The target, a winged helix-turn-helix transcriptional regulator from an Acidimicrobiaceae bacterium: MSISTEPDISLVFADPLRREILDLLADEQLCTCHLVELTGAKQPTISHHLKVLKQFGIVESEAVGRNTYYRIVSSSLIDYANSLISLAKKASYSQKERLGCQ

The starting antibody Fv: VH: QVQLVQSGGEVKKPGASVKVSCKASGYTSTRYVVSWVRQAPGQGLEWMGWIYFSRGHANYEQKFQGRVTMTTDTSTGTAYMELRSLTSDDTAVYYCARRPPGDGPPGLLLLMGVWGQGTTVTVSS VL: DIQLTQSPDSLAVSLGERATINCKSSQSLYSEANKKNRLAWYQQKPGQPPKLLIYWASTRASGVPDRFSGSGSGTDFTLTISSLQAEDVAVYYCQQSYSLTLTFGGGTKVDIK

This is the structural model for those sequences.
Amino acid sequence: MSISTEPDISLVFADPLRREILDLLADEQLCTCHLVELTGAKQPTISHHLKVLKQFGIVESEAVGRNTYYRIVSSSLIDYANSLISLAKKASYSQKERLGCQ
Amino acid sequence: QVQLVQSGGEVKKPGASVKVSCKASGYTSTRYVVSWVRQAPGQGLEWMGWIYFSRGHANYEQKFQGRVTMTTDTSTGTAYMELRSLTSDDTAVYYCARRPPGDGPPGLLLLMGVWGQGTTVTVSS
Amino acid sequence: DIQLTQSPDSLAVSLGERATINCKSSQSLYSEANKKNRLAWYQQKPGQPPKLLIYWASTRASGVPDRFSGSGSGTDFTLTISSLQAEDVAVYYCQQSYSLTLTFGGGTKVDIK
Repeated sequence: MSISTEPDISLVFADPLRREILDLLADEQLCTCHLVELTGAKQPTISHHLKVLKQFGIVESEAVGRNTYYRIVSSSLIDYANSLISLAKKASYSQKERLGCQ
Repeated sequence: QVQLVQSGGEVKKPGASVKVSCKASGYTSTRYVVSWVRQAPGQGLEWMGWIYFSRGHANYEQKFQGRVTMTTDTSTGTAYMELRSLTSDDTAVYYCARRPPGDGPPGLLLLMGVWGQGTTVTVSS
Repeated sequence: DIQLTQSPDSLAVSLGERATINCKSSQSLYSEANKKNRLAWYQQKPGQPPKLLIYWASTRASGVPDRFSGSGSGTDFTLTISSLQAEDVAVYYCQQSYSLTLTFGGGTKVDIK
């Protein structure tokens, strides 16, 4: 497995459990314990995925009483979606462009 | 729209088990919770537990811990609740329920916006 | 577990009059993370499954008539039917989702006087 020198946000969405965590957080702000109880995954695994999501700026945390709650940073998701839309638009405009091959 | 259709009523003897099915019809993702709620004749609503449909992970009310097993079959869109070691106190209507479909407002994960028609289980001595 | 106590157990109200149902929680249902009171109200008519009326203490579910309103915060909540109709004869339940271990109130039966 090859990892670039810059964070690759696309890798965040490849993990099935991490994607389910995102879907749950899209509906509600949740703490690690809620995610453990909902998914059945082990707490260290959930904590790892939340750490990855924070490192990519996709979620942020807030201390509320004794608990740490997580929420999606919607602008981060929108920015990524827009990059995919830009790629698709470029492909649409270039459909007849072709470099010669030797 | 989502509808929940439950299996038919059953008559059981004490000590037997019952397994109630709850099938979602219409479009639905698997990323939701199904709650099971029962109601004894003339009594109130009693939450038994929920299961996160996608991963099949369940949370049971303490009273039922050890006697209940909730499962899911994602290929058919069906949730199941099995209650073992039945007594006459388990005579009730059993409901499944889930959140409204996902294009509504957020914060509804645990909300019981869609209910099955109910399954009557009678435990006769 | 969070206990919900409803009052009264039953009430009789003349058609067109106001019905008021109370629900008291053993602890606050206000989620500071969500800024919502995690309380819902359900209506159940004989032989039917419950029907969601109100969520987040005061938000009407889709298709619920304006005569149903919810209020309250923290530990004390109220369901009000501003002008009772014949079809409103039912048992009403509060339910909390502050915890992942859900609980219902004991129910309040509303009848026509």

The site is an acidic, mostly helical surface where target Glu20, Asp23, Asp27, Glu28 and Glu37 surround the hydrophobic Leu24 and Leu38. Binder residues are marked heavy or light and numbered sequentially along each chain, not by an antibody scheme. All structures and binding outcomes here are computed, not measured. Each round mutates the template, the best design so far.

## Round 1: heavy Gly107Leu/light Asn34Glu

Heavy Gly107 in CDR-H3 hydrogen-bonds to target Asp27, backbone to backbone, while light Asn34 in CDR-L1 grazes target Glu28 and Gln29. The predicted effect on binding is unfavorable, and the pair is dropped. No reliable pose emerges. A new carboxylate near target Glu28 could be repelled, but neither mutation is tested alone here.

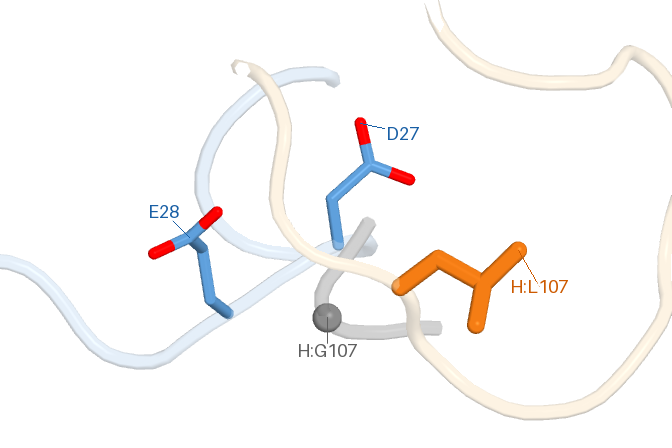
Heavy Gly107Leu near target Asp27 and Glu28, with the old residue gray, the new one orange and the target's residues blue. Here and below, any dashes link polar atoms that lie close in one sampled model; only those that persist from model to model count as bonds in the text.

## Round 2: heavy His57Tyr

Heavy His57 in CDR-H2 hydrogen-bonds to the backbone of target Glu37 and rests against Thr39 and Gly40. Carrying tyrosine, the binder is predicted to bind worse than the template, so histidine stays. The complex cannot be modelled confidently; the longer ring probably cannot reproduce that bond in the same space.

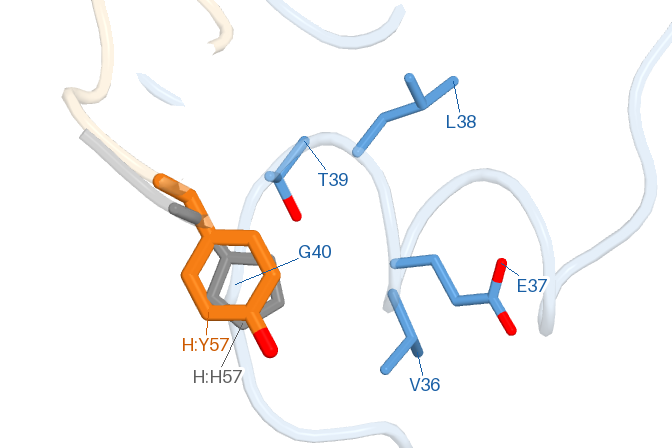
Heavy His57Tyr beside target Glu37, Thr39 and Gly40.

## Round 3: light Ala33Lys

Light Ala33 lies against the target's strand residues Val64 and Tyr69. Assessed computationally, the mutant performs like the template and is not kept. Lysine hydrogen-bonds to target Gln29 and forms a salt bridge with Glu62, while heavy Arg55 gains one with target Glu20. These gains may merely offset the lost strand packing.

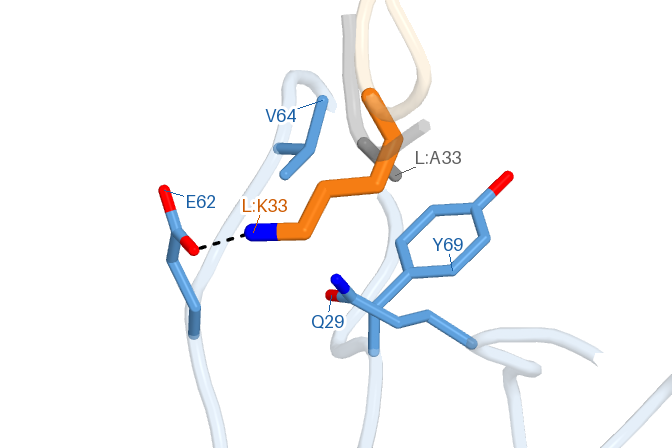
Light Ala33Lys among target Gln29, Glu62, Val64 and Tyr69.

## Round 4: heavy Pro106Ser

Heavy Pro106 only brushes target Ala26 and Asp27. Serine here yields a binder predicted to match the template, which stands. It barely reaches target Asp27, and heavy Leu109 loses its backbone bond to that residue. Neither the proline ring nor that bond seems essential.

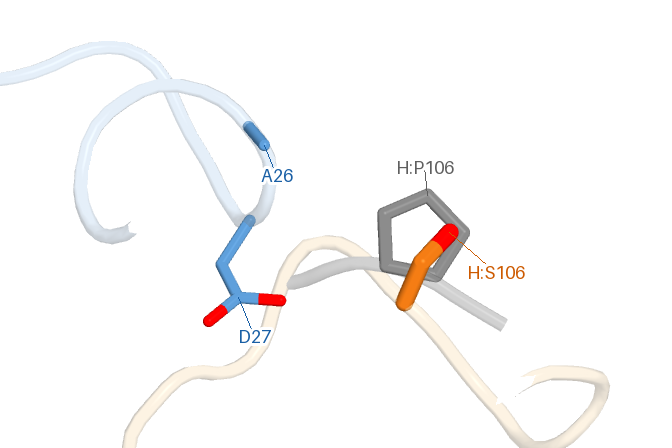
Heavy Pro106Ser next to target Ala26 and Asp27.

## Round 5: light Glu32Gln

Light Glu32 makes glancing contact with target Val64. Against the target, glutamine makes for an essentially unchanged binder in the prediction, and is left behind. Its contact is just as faint, suggesting that this peripheral charge matters little.

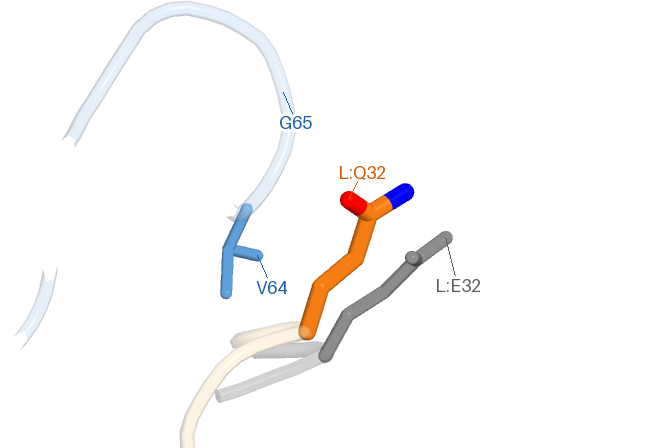
Light Glu32Gln near target Val64 and Gly65.

## Round 6: heavy His57Tyr/light Arg38Lys

Heavy His57 bonds to the target's Glu37 backbone, and light Arg38 forms a salt bridge with target Glu28. The computed effect is unfavorable, so neither mutation advances. There is no trustworthy pose to inspect. The tyrosine already hurt on its own, which leaves the effect of the shorter lysine unknown.

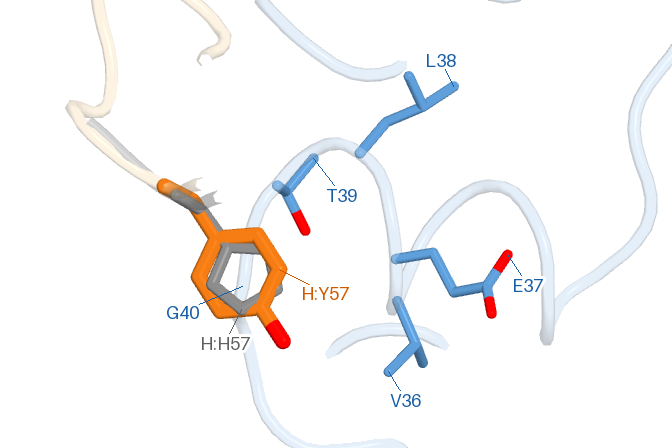
Heavy His57Tyr with target Val36 through Gly40.

## Round 7: light Leu100Ala

Light Leu100 in CDR-L3 leans on target His34 and Glu37. With alanine, the binder is expected to bind worse than the template, and leucine is retained. The pose is uncertain, but a methyl group is plausibly too short to cover this helix.

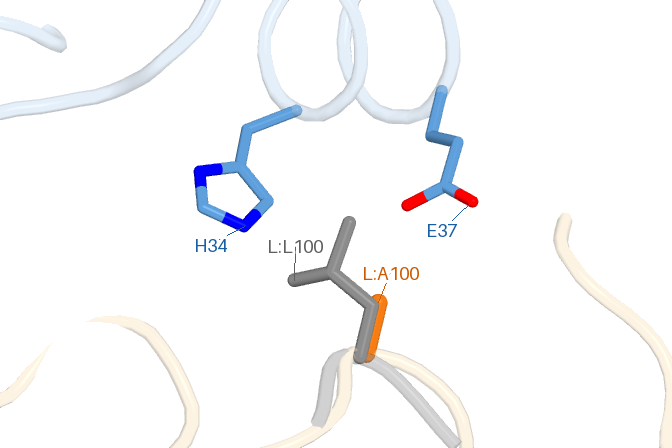
Light Leu100Ala beside target His34 and Glu37.

## Round 8: heavy Trp50Asn

Heavy Trp50 in CDR-H2 covers target Glu37 and Leu38. Once modelled, the mutant performs about as well as the template, which is kept. Asparagine makes no lasting contact, but neighbors may compensate: heavy Tyr52 and Arg55 gain interactions with target Glu20, and heavy Asn59 bonds to the target's Glu37 backbone.

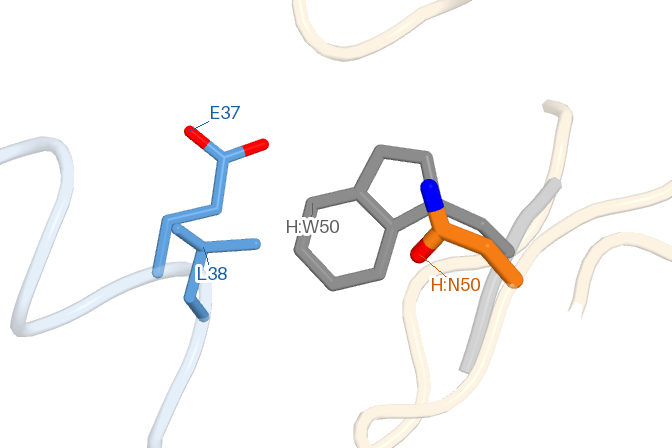
Heavy Trp50Asn near target Glu37 and Leu38.

## Round 9: heavy Gly107Asp/light Glu32Asp

Heavy Gly107 pairs with the backbone of target Asp27, and light Glu32 skims target Val64. Together the mutations yield a looser predicted binder and are discarded. No dependable pose results. Repulsion between heavy Asp107 and target Asp27 and Glu28 is a reasonable guess, though the light mutation may contribute.

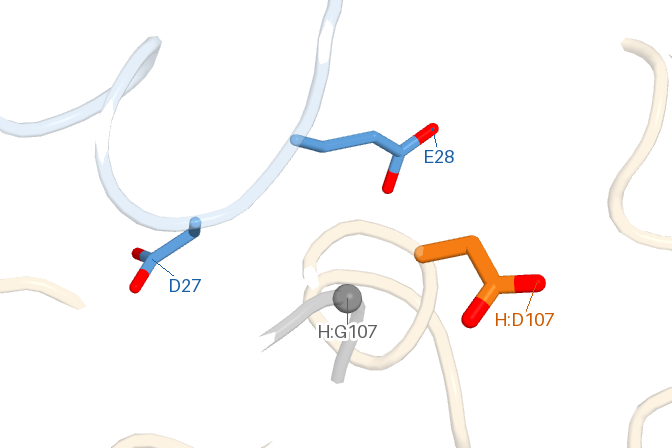
Heavy Gly107Asp beside target Asp27 and Glu28.

## Round 10: heavy Val33Phe

Heavy Val33 in CDR-H1 scarcely reaches target Leu38. Phenylalanine makes for a better predicted binder, which becomes the template. The ring packs against target Leu24 and Leu38, taking over contacts from heavy Tyr52 and Leu109. Light Leu100 also reaches target Leu38, while heavy Tyr52 and Arg55 gain interactions with target Glu20. Fuller burial of the hydrophobic patch is the likely benefit.

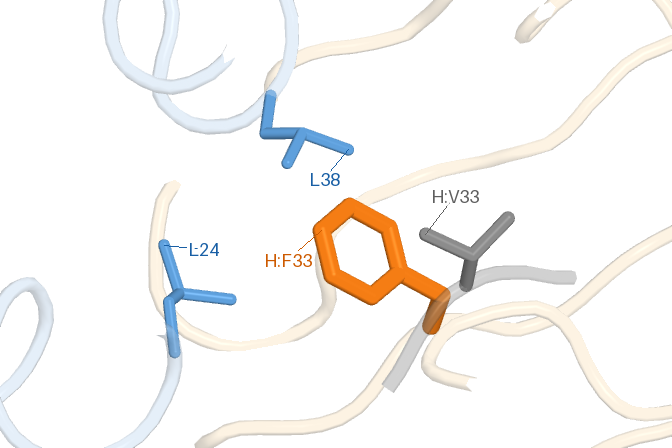
Heavy Val33Phe with target Leu24 and Leu38.

## Round 11: heavy Arg31Gln/Arg55Leu

Heavy Arg31 touches target Glu20 and forms a salt bridge with Asp23, but sits near the target's Arg19. Heavy Arg55 pairs with target Glu20 and bonds to the Thr39 backbone. The predicted effect is favorable, and both mutations enter the template.

Heavy Gln31 hydrogen-bonds to target Asp23. Heavy Leu55 keeps the packing but loses the polar bonds, and heavy Tyr52 now hydrogen-bonds to target Glu20. Relief of repulsion from target Arg19 may outweigh the lost salt bridges, although the two mutations cannot be separated.

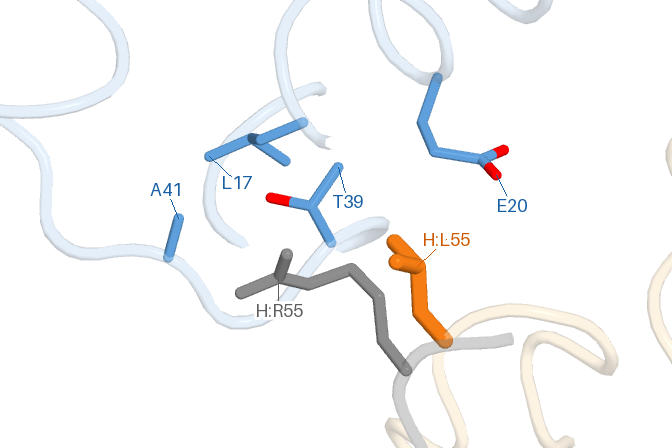
Heavy Arg55Leu among target Leu17, Glu20, Thr39 and Ala41.

## Round 12: heavy Gly107Leu

Heavy Gly107 still holds target Asp27 through its backbone. Carrying leucine, the binder is predicted to bind better than the template and replaces it. The leucine only grazes target Asp27 and Glu28. Heavy Leu108 loses its backbone bond to target Asp27, while heavy Leu109 gains packing and a backbone bond with target Glu28, so the benefit may come from the loop resettling. Round 1 could therefore reflect light Asn34Glu or the earlier template.

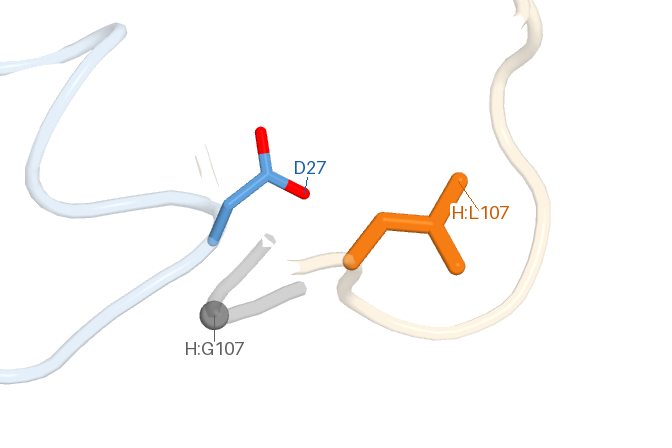
Heavy Gly107Leu near target Asp27, with the old binder laid onto the new pose.

## Round 13: heavy Leu55Arg/Leu108Ala/Leu109Ile

Heavy Leu55 rests on target Glu20 and Thr39, heavy Leu108 brushes target Glu28, and heavy Leu109 contacts target Leu24 and Glu28. In the prediction, the triple mutant outperforms the template and is carried forward.

Heavy Arg55 recovers its salt bridge and backbone bond, heavy Ala108 stays marginal, and heavy Ile109 additionally reaches target Leu30. Light Ala33 and Asn34 gain hydrogen bonds with target Gln29, though heavy Tyr52 loses its bond to target Glu20. Restored charge pairing and the branched isoleucine's fit could both help; neither is isolated.

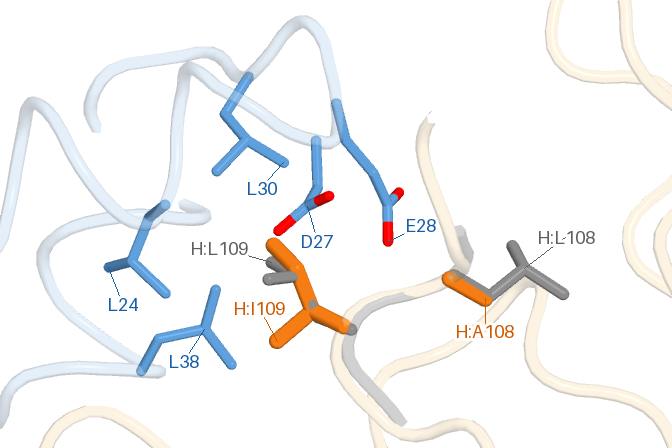
Heavy Leu108Ala/Leu109Ile with target Leu24, Asp27, Glu28, Leu30 and Leu38.

## Round 14: heavy Gln31Asn

In this template, heavy Gln31 simply lies against target Asp23. Asparagine yields an equivalent predicted binder, so glutamine remains. The shorter amide keeps the contact and adds a hydrogen bond, perhaps worth little where water competes for it.

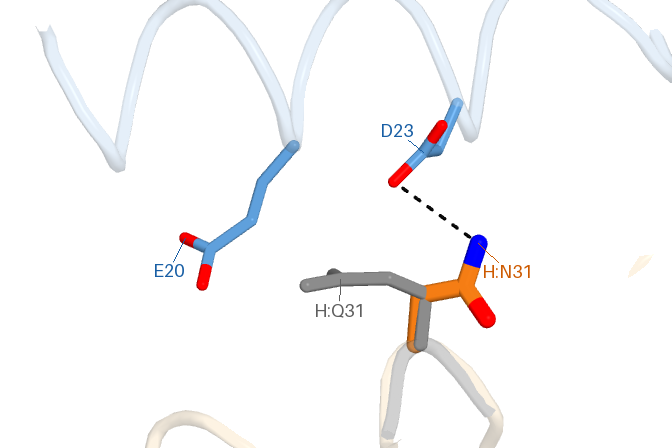
Heavy Gln31Asn beside target Glu20 and Asp23.

## Round 15: heavy Tyr52Glu/light Glu32Asp

Heavy Tyr52 sits against target Glu20 and Thr39, and light Glu32 now rests on target Val64. The pair makes for a far worse predicted binder and is rejected. Heavy Glu52 puts negative charge beside target Glu20, heavy Arg55 loses its packing there, and light Asp32 hardly reaches target Val64. Trading an aromatic ring for a repelled acid is the likeliest cause, though it is not tested alone.

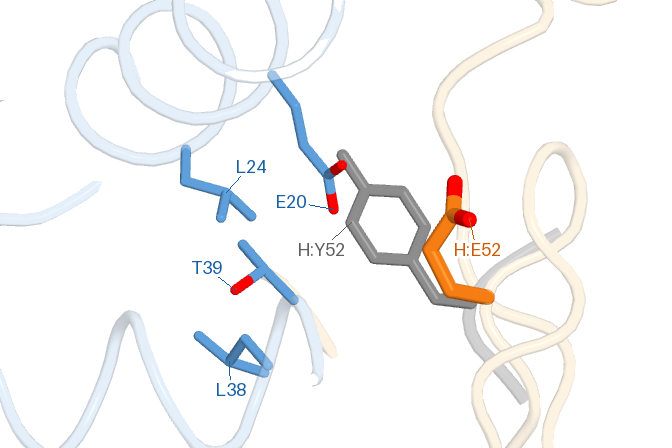
Heavy Tyr52Glu among target Glu20, Leu24, Leu38 and Thr39.

## What the predictions favor

The best design comes from round 13 and is predicted to bind far better than the start. It carries heavy Arg31Gln/Val33Phe/Gly107Leu/Leu108Ala/Leu109Ile.

Its sequence: VH: QVQLVQSGGEVKKPGASVKVSCKASGYTSTQYFVSWVRQAPGQGLEWMGWIYFSRGHANYEQKFQGRVTMTTDTSTGTAYMELRSLTSDDTAVYYCARRPPGDGPPLAILLMGVWGQGTTVTVSS VL: DIQLTQSPDSLAVSLGERATINCKSSQSLYSEANKKNRLAWYQQKPGQPPKLLIYWASTRASGVPDRFSGSGSGTDFTLTISSLQAEDVAVYYCQQSYSLTLTFGGGTKVDIK

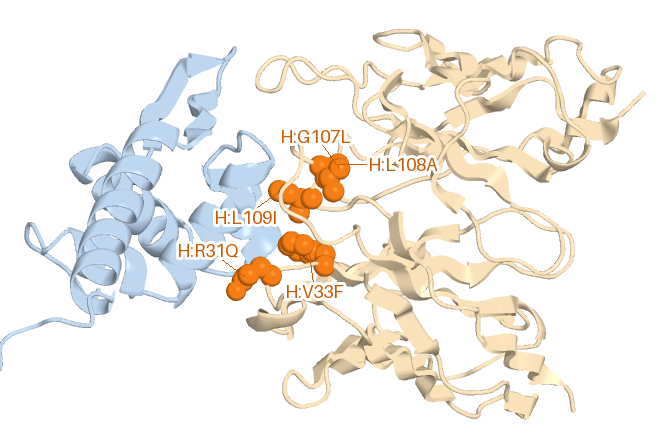
The final complex, with the target pale blue, the binder pale orange and side chains that differ from the start as orange spheres.

The predictions favor hydrophobic cover for target Leu24, Leu30 and Leu38: an aromatic ring at heavy 33, a branched aliphatic at heavy 109 and leucine at light 100. Around that core, heavy Arg55, heavy Arg99 and light Arg38 pair with target Glu20, Asp27 and Glu28, respectively. Heavy Tyr52 and His57 fit the helix end around target Thr39. A neutral amide suits heavy 31, near target Arg19, and leucine suits heavy 107, at least in the later template. Heavy 50 and 106 and light 32 and 33 each tolerate a substitution.

The predictions argue against tyrosine at heavy 57 and alanine at light 100. They also disfavor new acids facing this acidic surface, at heavy 52, heavy 107 or light 34, although that evidence comes entirely from paired mutations.